# Fitting a nanobody to secondary thiamine-phosphate synthase

This site on a bacterial secondary thiamine-phosphate synthase poses a mixed chemical problem. A binder must cover leucine-rich strands, satisfy exposed backbone groups and accommodate the charges of a neighbouring helix and loop. All structures and changes in binding described here come from computation, not experiment.

Target sequence: MQGTIANCGVACSQGMLHVFIQHTSASLALNEAASPDVRGDLERHLNHLVPEEQPYYQHTLEGPDDMPAHIKAVLIGPGLWLPVQDGALALGTWQGLYLCEHRDQGGPRTLMLTLMGPDA

Starting nanobody: QVQLVESGGGLVQPGGSLRLSCAASGFTFSEWTMTWVRQAPGKGPEWIADIDDEGEIHRDDSTKGRFTISRDNAKNTLYLQMTSLKPEDTALYYCTAFYVGKGKFIEILFYRGPGTQVTVSS

Predicted starting complex, target first:
């Protein structure tokens, strides 16, 4: 299991969950939950958009996937605010919350989860 | 349907002990990270401890010697053993469950129970 939950917020049936990844080479995103094809296409397109070993990369000592992972992390973002209703994320039917791992061997990833909102 | 139901709260005198339980259903309990959180009146929520699918425990320093998190995967139940209780431990105690999969796009699932009240008073 990767990641440690830390909570701050209020007890409520409605509210917001903030999810934040404490890394520079992975991201959080909402996207299609139902079809693995979408996630495969996203992976391939991101690798096309941010290829390895470009001549303008000066950060090269941590392997060819590291600088692309930093760039992907900046493009996608490290955090999301998500609505909570009745003790669960109030996502749409086709939405899933994803940690996007941009490294081939990224190791454990730490998530910070903060629950906020009025008391129910 | 995912369900988390806390129990074992109540009124207890200072110095006393309580064991909280969180009964879980609707998911493969052994694969999820379980967490205890509390919220006292007029204060923000306070993380107490979590225990992951491999049994690794992380806990807050302020309750470290008095509170012990554990899980029983055969019974799908999370526990919090509290000892040497103080009036400042008075709070609503929640369990949470979250899941992080594997791969390049790693699904994250999160649920929270309604809580059980603990009141420490003379």
């Amino acid at each position: 299991m990767q990641g440690t939950i830390a909570n701050c917020g209020v007890a409520c049936s409605q509210g917001m969950l903030h999810v934040f990844i404490q890394h520079t080479s992975a991201s959080l995103a909402l996207n299609e939950a139902a079809s693995p094809d979408v996630r495969g296409d996203l992976e391939r397109h991101l690798n096309h958009l941010v290829p390895e070993e470009q001549p303008y990369y000066q950060h090269t000592l941590e392997g060819p996937d590291d600088m692309p992972a930093h760039i992907k992390a900046v493009l996608i973002g490290p955090g999301l605010w998500l609505p909570v209703q009745d003790g669960a994320l109030a996502l749409g039917t086709w939405q899933g919350l994803y940690l996007c791992e941009h490294r081939d061997q990224g190791g454990p990833r730490t998530l910070m989860l903060t629950l906020m909102g009025p008391d129910a | 349907q995912v369900q988390l139901v806390e129990s074992g709260g109540g009124l207890v005198q200072p110095g006393g002990s309580l064991r909280l339980s969180c009964a879980a259903s609707g998911f493969t309990f052994s694969e999820w990270t379980m967490t205890w959180v509390r919220q006292a009146p007029g204060k923000g929520p306070e993380w107490i401890a979590d225990i992951d699918d491999e049994g690794e425990i992380h806990r807050d320093d302020s309750t470290k010697g008095r509170f012990t998190i554990s899980r029983d995967n055969a019974k799908n139940t999370l526990y919090l053993q509290m000892t040497s209780l103080k009036p400042e431990d008075t709070a609503l105690y929640y369990c949470t469950a979250f899941y992080v999969g594997k791969g390049k796009f790693i699904e994250i699932l999160f649920y929270r129970g309604p809580g059980t009240q603990v009141t420490v008073s003379s």

Residues are numbered sequentially along each chain, not by an antibody scheme. The starting nanobody makes contact mainly through its CDR3 loop, where K104, I106 and I108 form backbone hydrogen bonds with target E101, L99 and L97. Each round edits the best design so far, called the reference, and is judged against it.

## The helix face and the leucine patch

Problem 1. Binder F105 rests against target helix residues R39, L42 and E43 and strand residues Y98 and C100. What does F105R do?

Solution. The modelled interface deteriorates, and the starting design remains the reference. The variant cannot be placed reliably. Arginine probably lacks the broad nonpolar face this spot favors, and its charge may be unwelcome beside target R39.

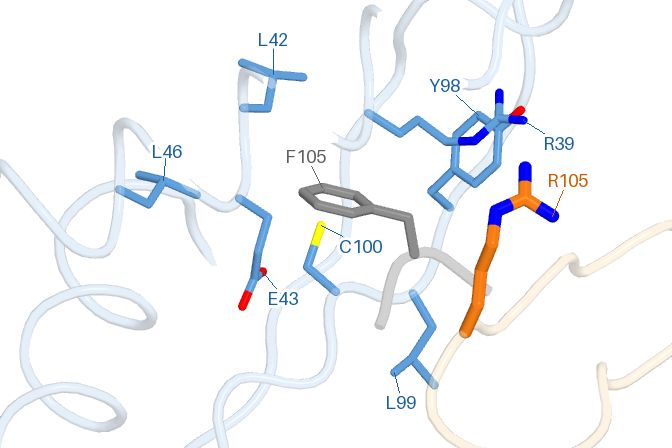
F105R is laid onto the earlier pose near target R39, L42, E43 and Y98, with the old side chain gray, the new one orange and target residues blue. Dashes in these pictures mark polar contacts in a single prediction; a bond that most other predictions lack is treated as absent in the text.

Problem 2. Binder F98 only grazes target G3. How does F98N fare?

Solution. The score is essentially unchanged, and the edit is not kept. Asparagine touches target L113. The phenyl ring apparently contributes little in this reference.

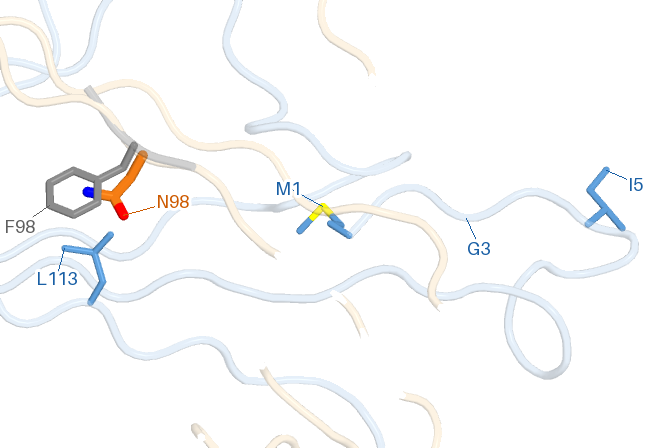
F98N is shown with target M1, G3, I5 and L113.

Problem 3. Binder F105 lies between the target helix and strand residues Y98 and C100. What follows from F105W?

Solution. The modelled interface improves, and this variant becomes the reference. Tryptophan keeps the packing against target R39, L42, Y98 and C100 and forms a hydrogen bond to E43. Binder K104 also gains one to the backbone of target E101. The indole likely suits this partly polar spot because it combines an aromatic face with an NH donor.

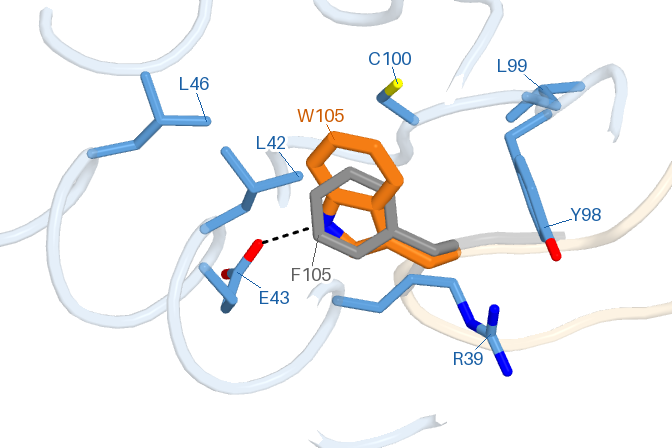
F105W is shown with target R39, L42, E43, Y98 and C100.

Problem 4. In the new reference, binder F98 lies against target L111 and L113. What is the effect of F98Y?

Solution. The variant is inferior by the score and is set aside. Tyrosine retains only the L113 contact. Its hydroxyl lengthens an already bulky, rigid side chain, which may fit awkwardly against these leucines.

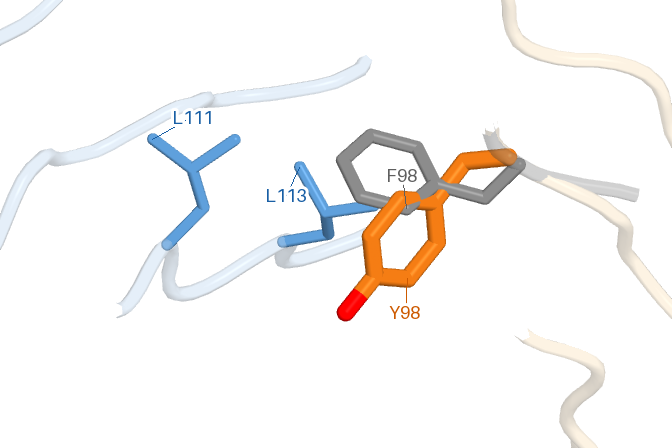
F98Y is shown with target L111 and L113.

## The paired strand and the adjoining turn

Problem 5. Binder E107 leans on target Y98. How does the design respond to E107F?

Solution. The modelled interface deteriorates sharply, so glutamate stays. No trustworthy arrangement emerges, and the original contact does not explain so large a loss. An aromatic neighbour is evidently not reason enough to add a ring.

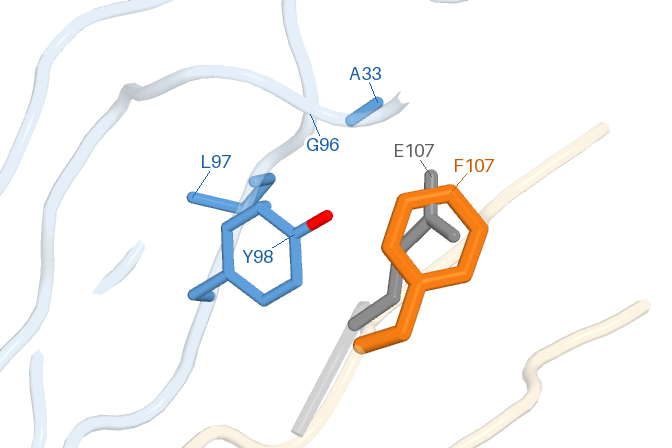
E107F is shown with target A33, G96, L97 and Y98.

Problem 6. Binder I108 pairs its backbone with target L97, while its side chain meets L97, L99 and L111. What happens with I108Q?

Solution. This variant is far inferior by the score and is dropped. Its position on the target is uncertain. Burying an amide among leucines would probably cost hydrogen bonds to water without replacing them.

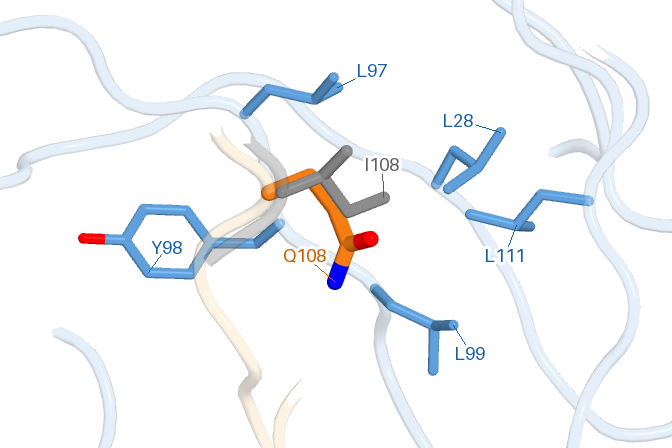
I108Q is shown with target L28, L97, L99 and L111.

Problem 7. Binder G103 makes only glancing contact with target E101. What comes of G103Y?

Solution. The modelled interface deteriorates greatly, and the reference stands. The prediction settles on no dependable pose. Glycine may allow a backbone bend that tyrosine resists, though the contacts cannot establish this.

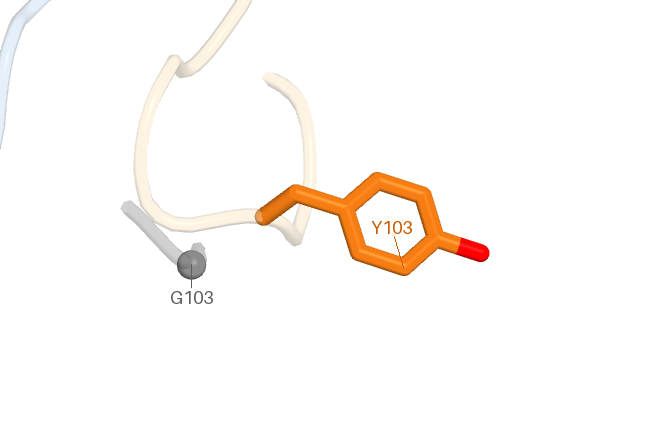
G103Y is shown with no target residue close enough to draw.

Problem 8. The same glycine, at the fringe of target E101, receives a charged side chain. How does G103E compare?

Solution. It is far inferior by the score, so G103 remains. Again the complex is poorly defined. Similar losses from such different side chains suggest a need for glycine's flexibility or small size.

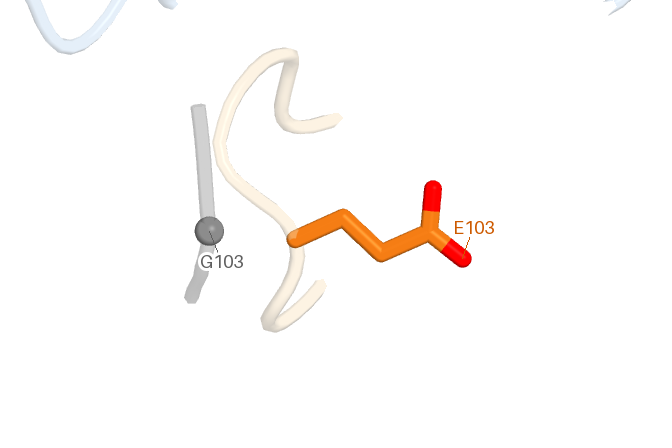
G103E is shown without target residues, as none lies near enough.

## The leucine patch and the strand beside it

Problem 9. Binder F98 still contacts target L111 and L113. What does F98L bring?

Solution. The modelled interface improves, and F98L joins F105W in the reference. Leucine touches target L113, while binder R112 gains contact with target V84. With asparagine neutral earlier and tyrosine unfavorable, a compact nonpolar group may fit best. All three touch L113, so that contact alone does not explain their order.

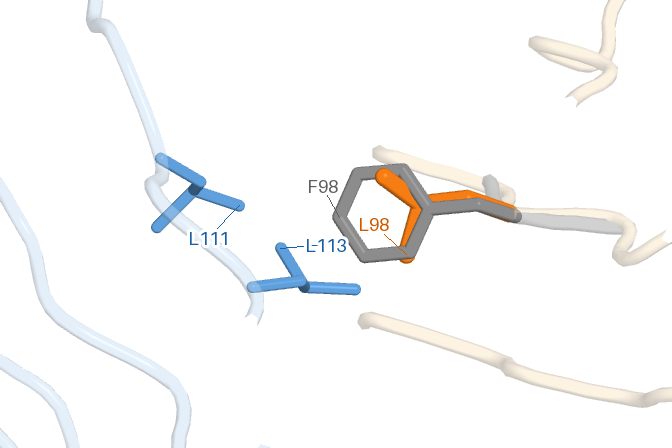
F98L is shown with target L111 and L113.

Problem 10. Binder F110 nestles among target L17, L89 and L113. What results from F110V?

Solution. The variant is far inferior by the score and is discarded. Valine only skims target G87, A88, L89 and L113, and the nanobody shifts. Binder Y94 trades target L115 for A11, binder L98 leaves target L113, and binder Q39 loses its hydrogen bond to the backbone of target P118. Valine seems too short to anchor the loop here.

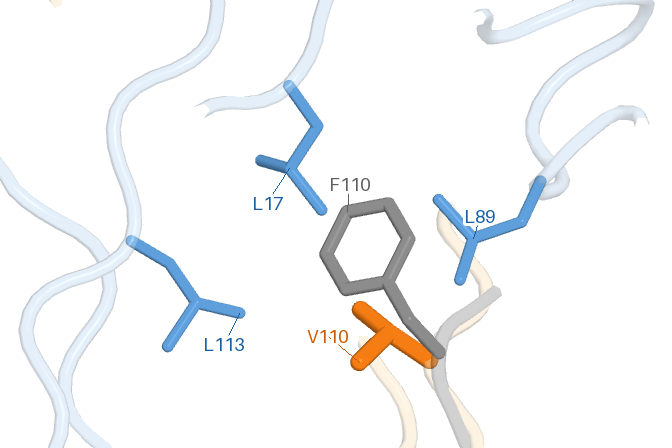
F110V is shown with target L17, L89 and L113.

Problem 11. Binder I106 meets target L99 through both packing and a backbone hydrogen bond. Where does I106G rank?

Solution. It is superior by the score and is carried forward. Glycine gives up the packing but preserves the hydrogen bond. Binder V100 now reaches target L99, and binder I108 adds target Y98. Removing the side chain may let its neighbours settle more closely against the strand.

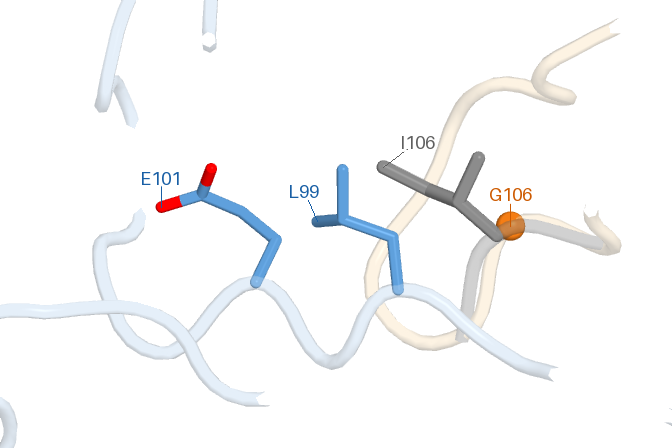
I106G is shown with target L99 and E101.

Problem 12. Binder I108 now touches target L97, Y98, L99 and L111. What does I108V change?

Solution. The modelled interface holds about level, and the reference keeps isoleucine. Valine loses L111 but retains the other contacts and the backbone bond to L97. A slightly smaller branched hydrocarbon appears sufficient.

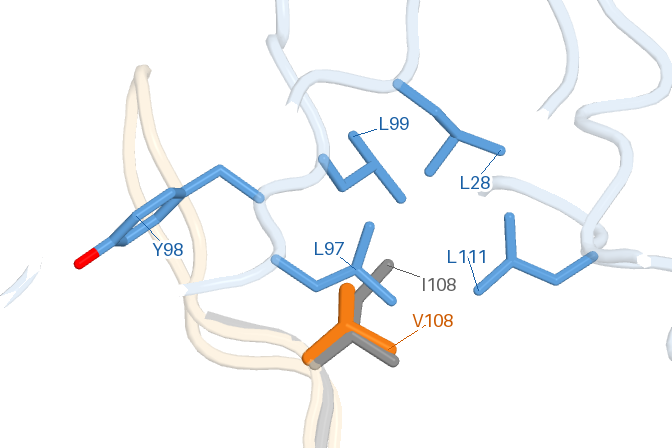
I108V is shown with target L97, Y98, L99 and L111.

Problem 13. With binder I108 against those same target residues, how does I108F perform?

Solution. The modelled interface deteriorates, and isoleucine stays again. Phenylalanine keeps the backbone bond and the packing on target L97 and L111, and reaches V19, L89 and L113, but abandons Y98 and L99. Staying snug against the paired strand may matter more than reaching additional nonpolar residues.

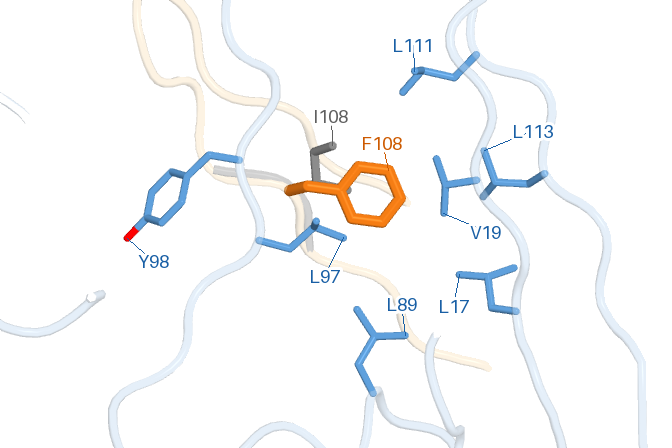
I108F is shown with target V19, L89, L97, L111 and L113.

Problem 14. Binder F110 sits against target L17, L89, L113 and L115 in this reference. What is the outcome of F110W?

Solution. Superior by the score, the variant becomes the reference. Tryptophan keeps all these partners and adds target V84. Its larger ring system probably fills the hydrophobic hollow more completely.

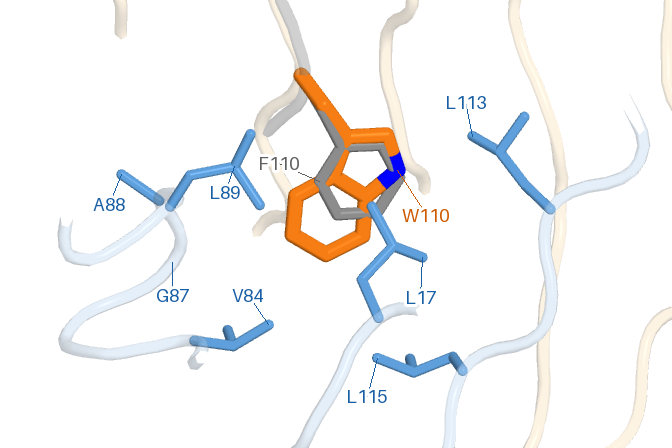
F110W is shown with target L17, V84, L89, L113 and L115.

Problem 15. Binder W110 spans target L17, V84, L89, L113 and L115. What does W110T do?

Solution. The modelled interface deteriorates severely, and tryptophan is retained. Threonine packs only against target L89, the nanobody moves, and binder P45 loses target L115. As with valine, a small side chain likely leaves the hollow underfilled, and the hydroxyl may add a burial cost.

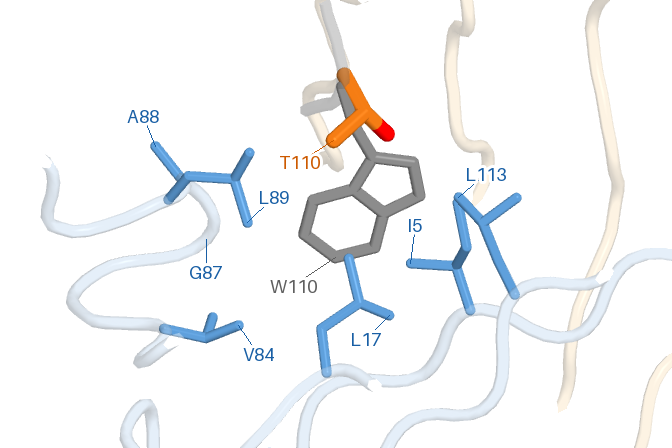
W110T is shown with target L17, V84, L89 and L113.

## The interface as a whole

The best design comes from round 14 and carries F98L/F105W/I106G/F110W. It is far superior to the start by the score, and its interface is predicted with confidence.

Its sequence: QVQLVESGGGLVQPGGSLRLSCAASGFTFSEWTMTWVRQAPGKGPEWIADIDDEGEIHRDDSTKGRFTISRDNAKNTLYLQMTSLKPEDTALYYCTALYVGKGKWGEILWYRGPGTQVTVSS

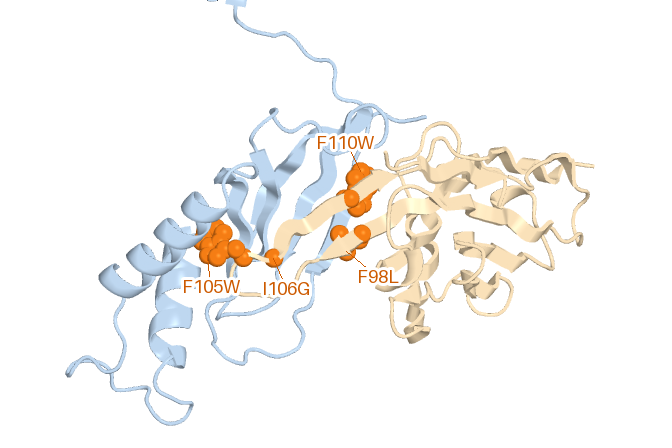
The whole final complex shows the target in pale blue and the binder in pale orange, with side chains that differ from the start as orange spheres.

The predictions favor a CDR3 that pairs its backbone with the target strand at L97, L99 and E101 and carries two large aromatic anchors. Tryptophan at binder position 105 offers packing and a hydrogen bond at the helix, while tryptophan at 110 covers the leucine-rich hollow. Between them, position 108 does best with isoleucine or valine.

Elsewhere on the binder, the models prefer modest size: leucine at 98 and glycine at 103 and 106. Glutamate is favored over phenylalanine at 107. Binder K104 forms salt bridges with target E43 and D104, and framework residues P45, Y94 and R112 add contacts, although no round tests these positions.

For predicted binding, the things to avoid are small side chains at 110, arginine at 105, an amide or a ring at 108, tyrosine at 98, phenylalanine at 107, and bulky or charged replacements for G103.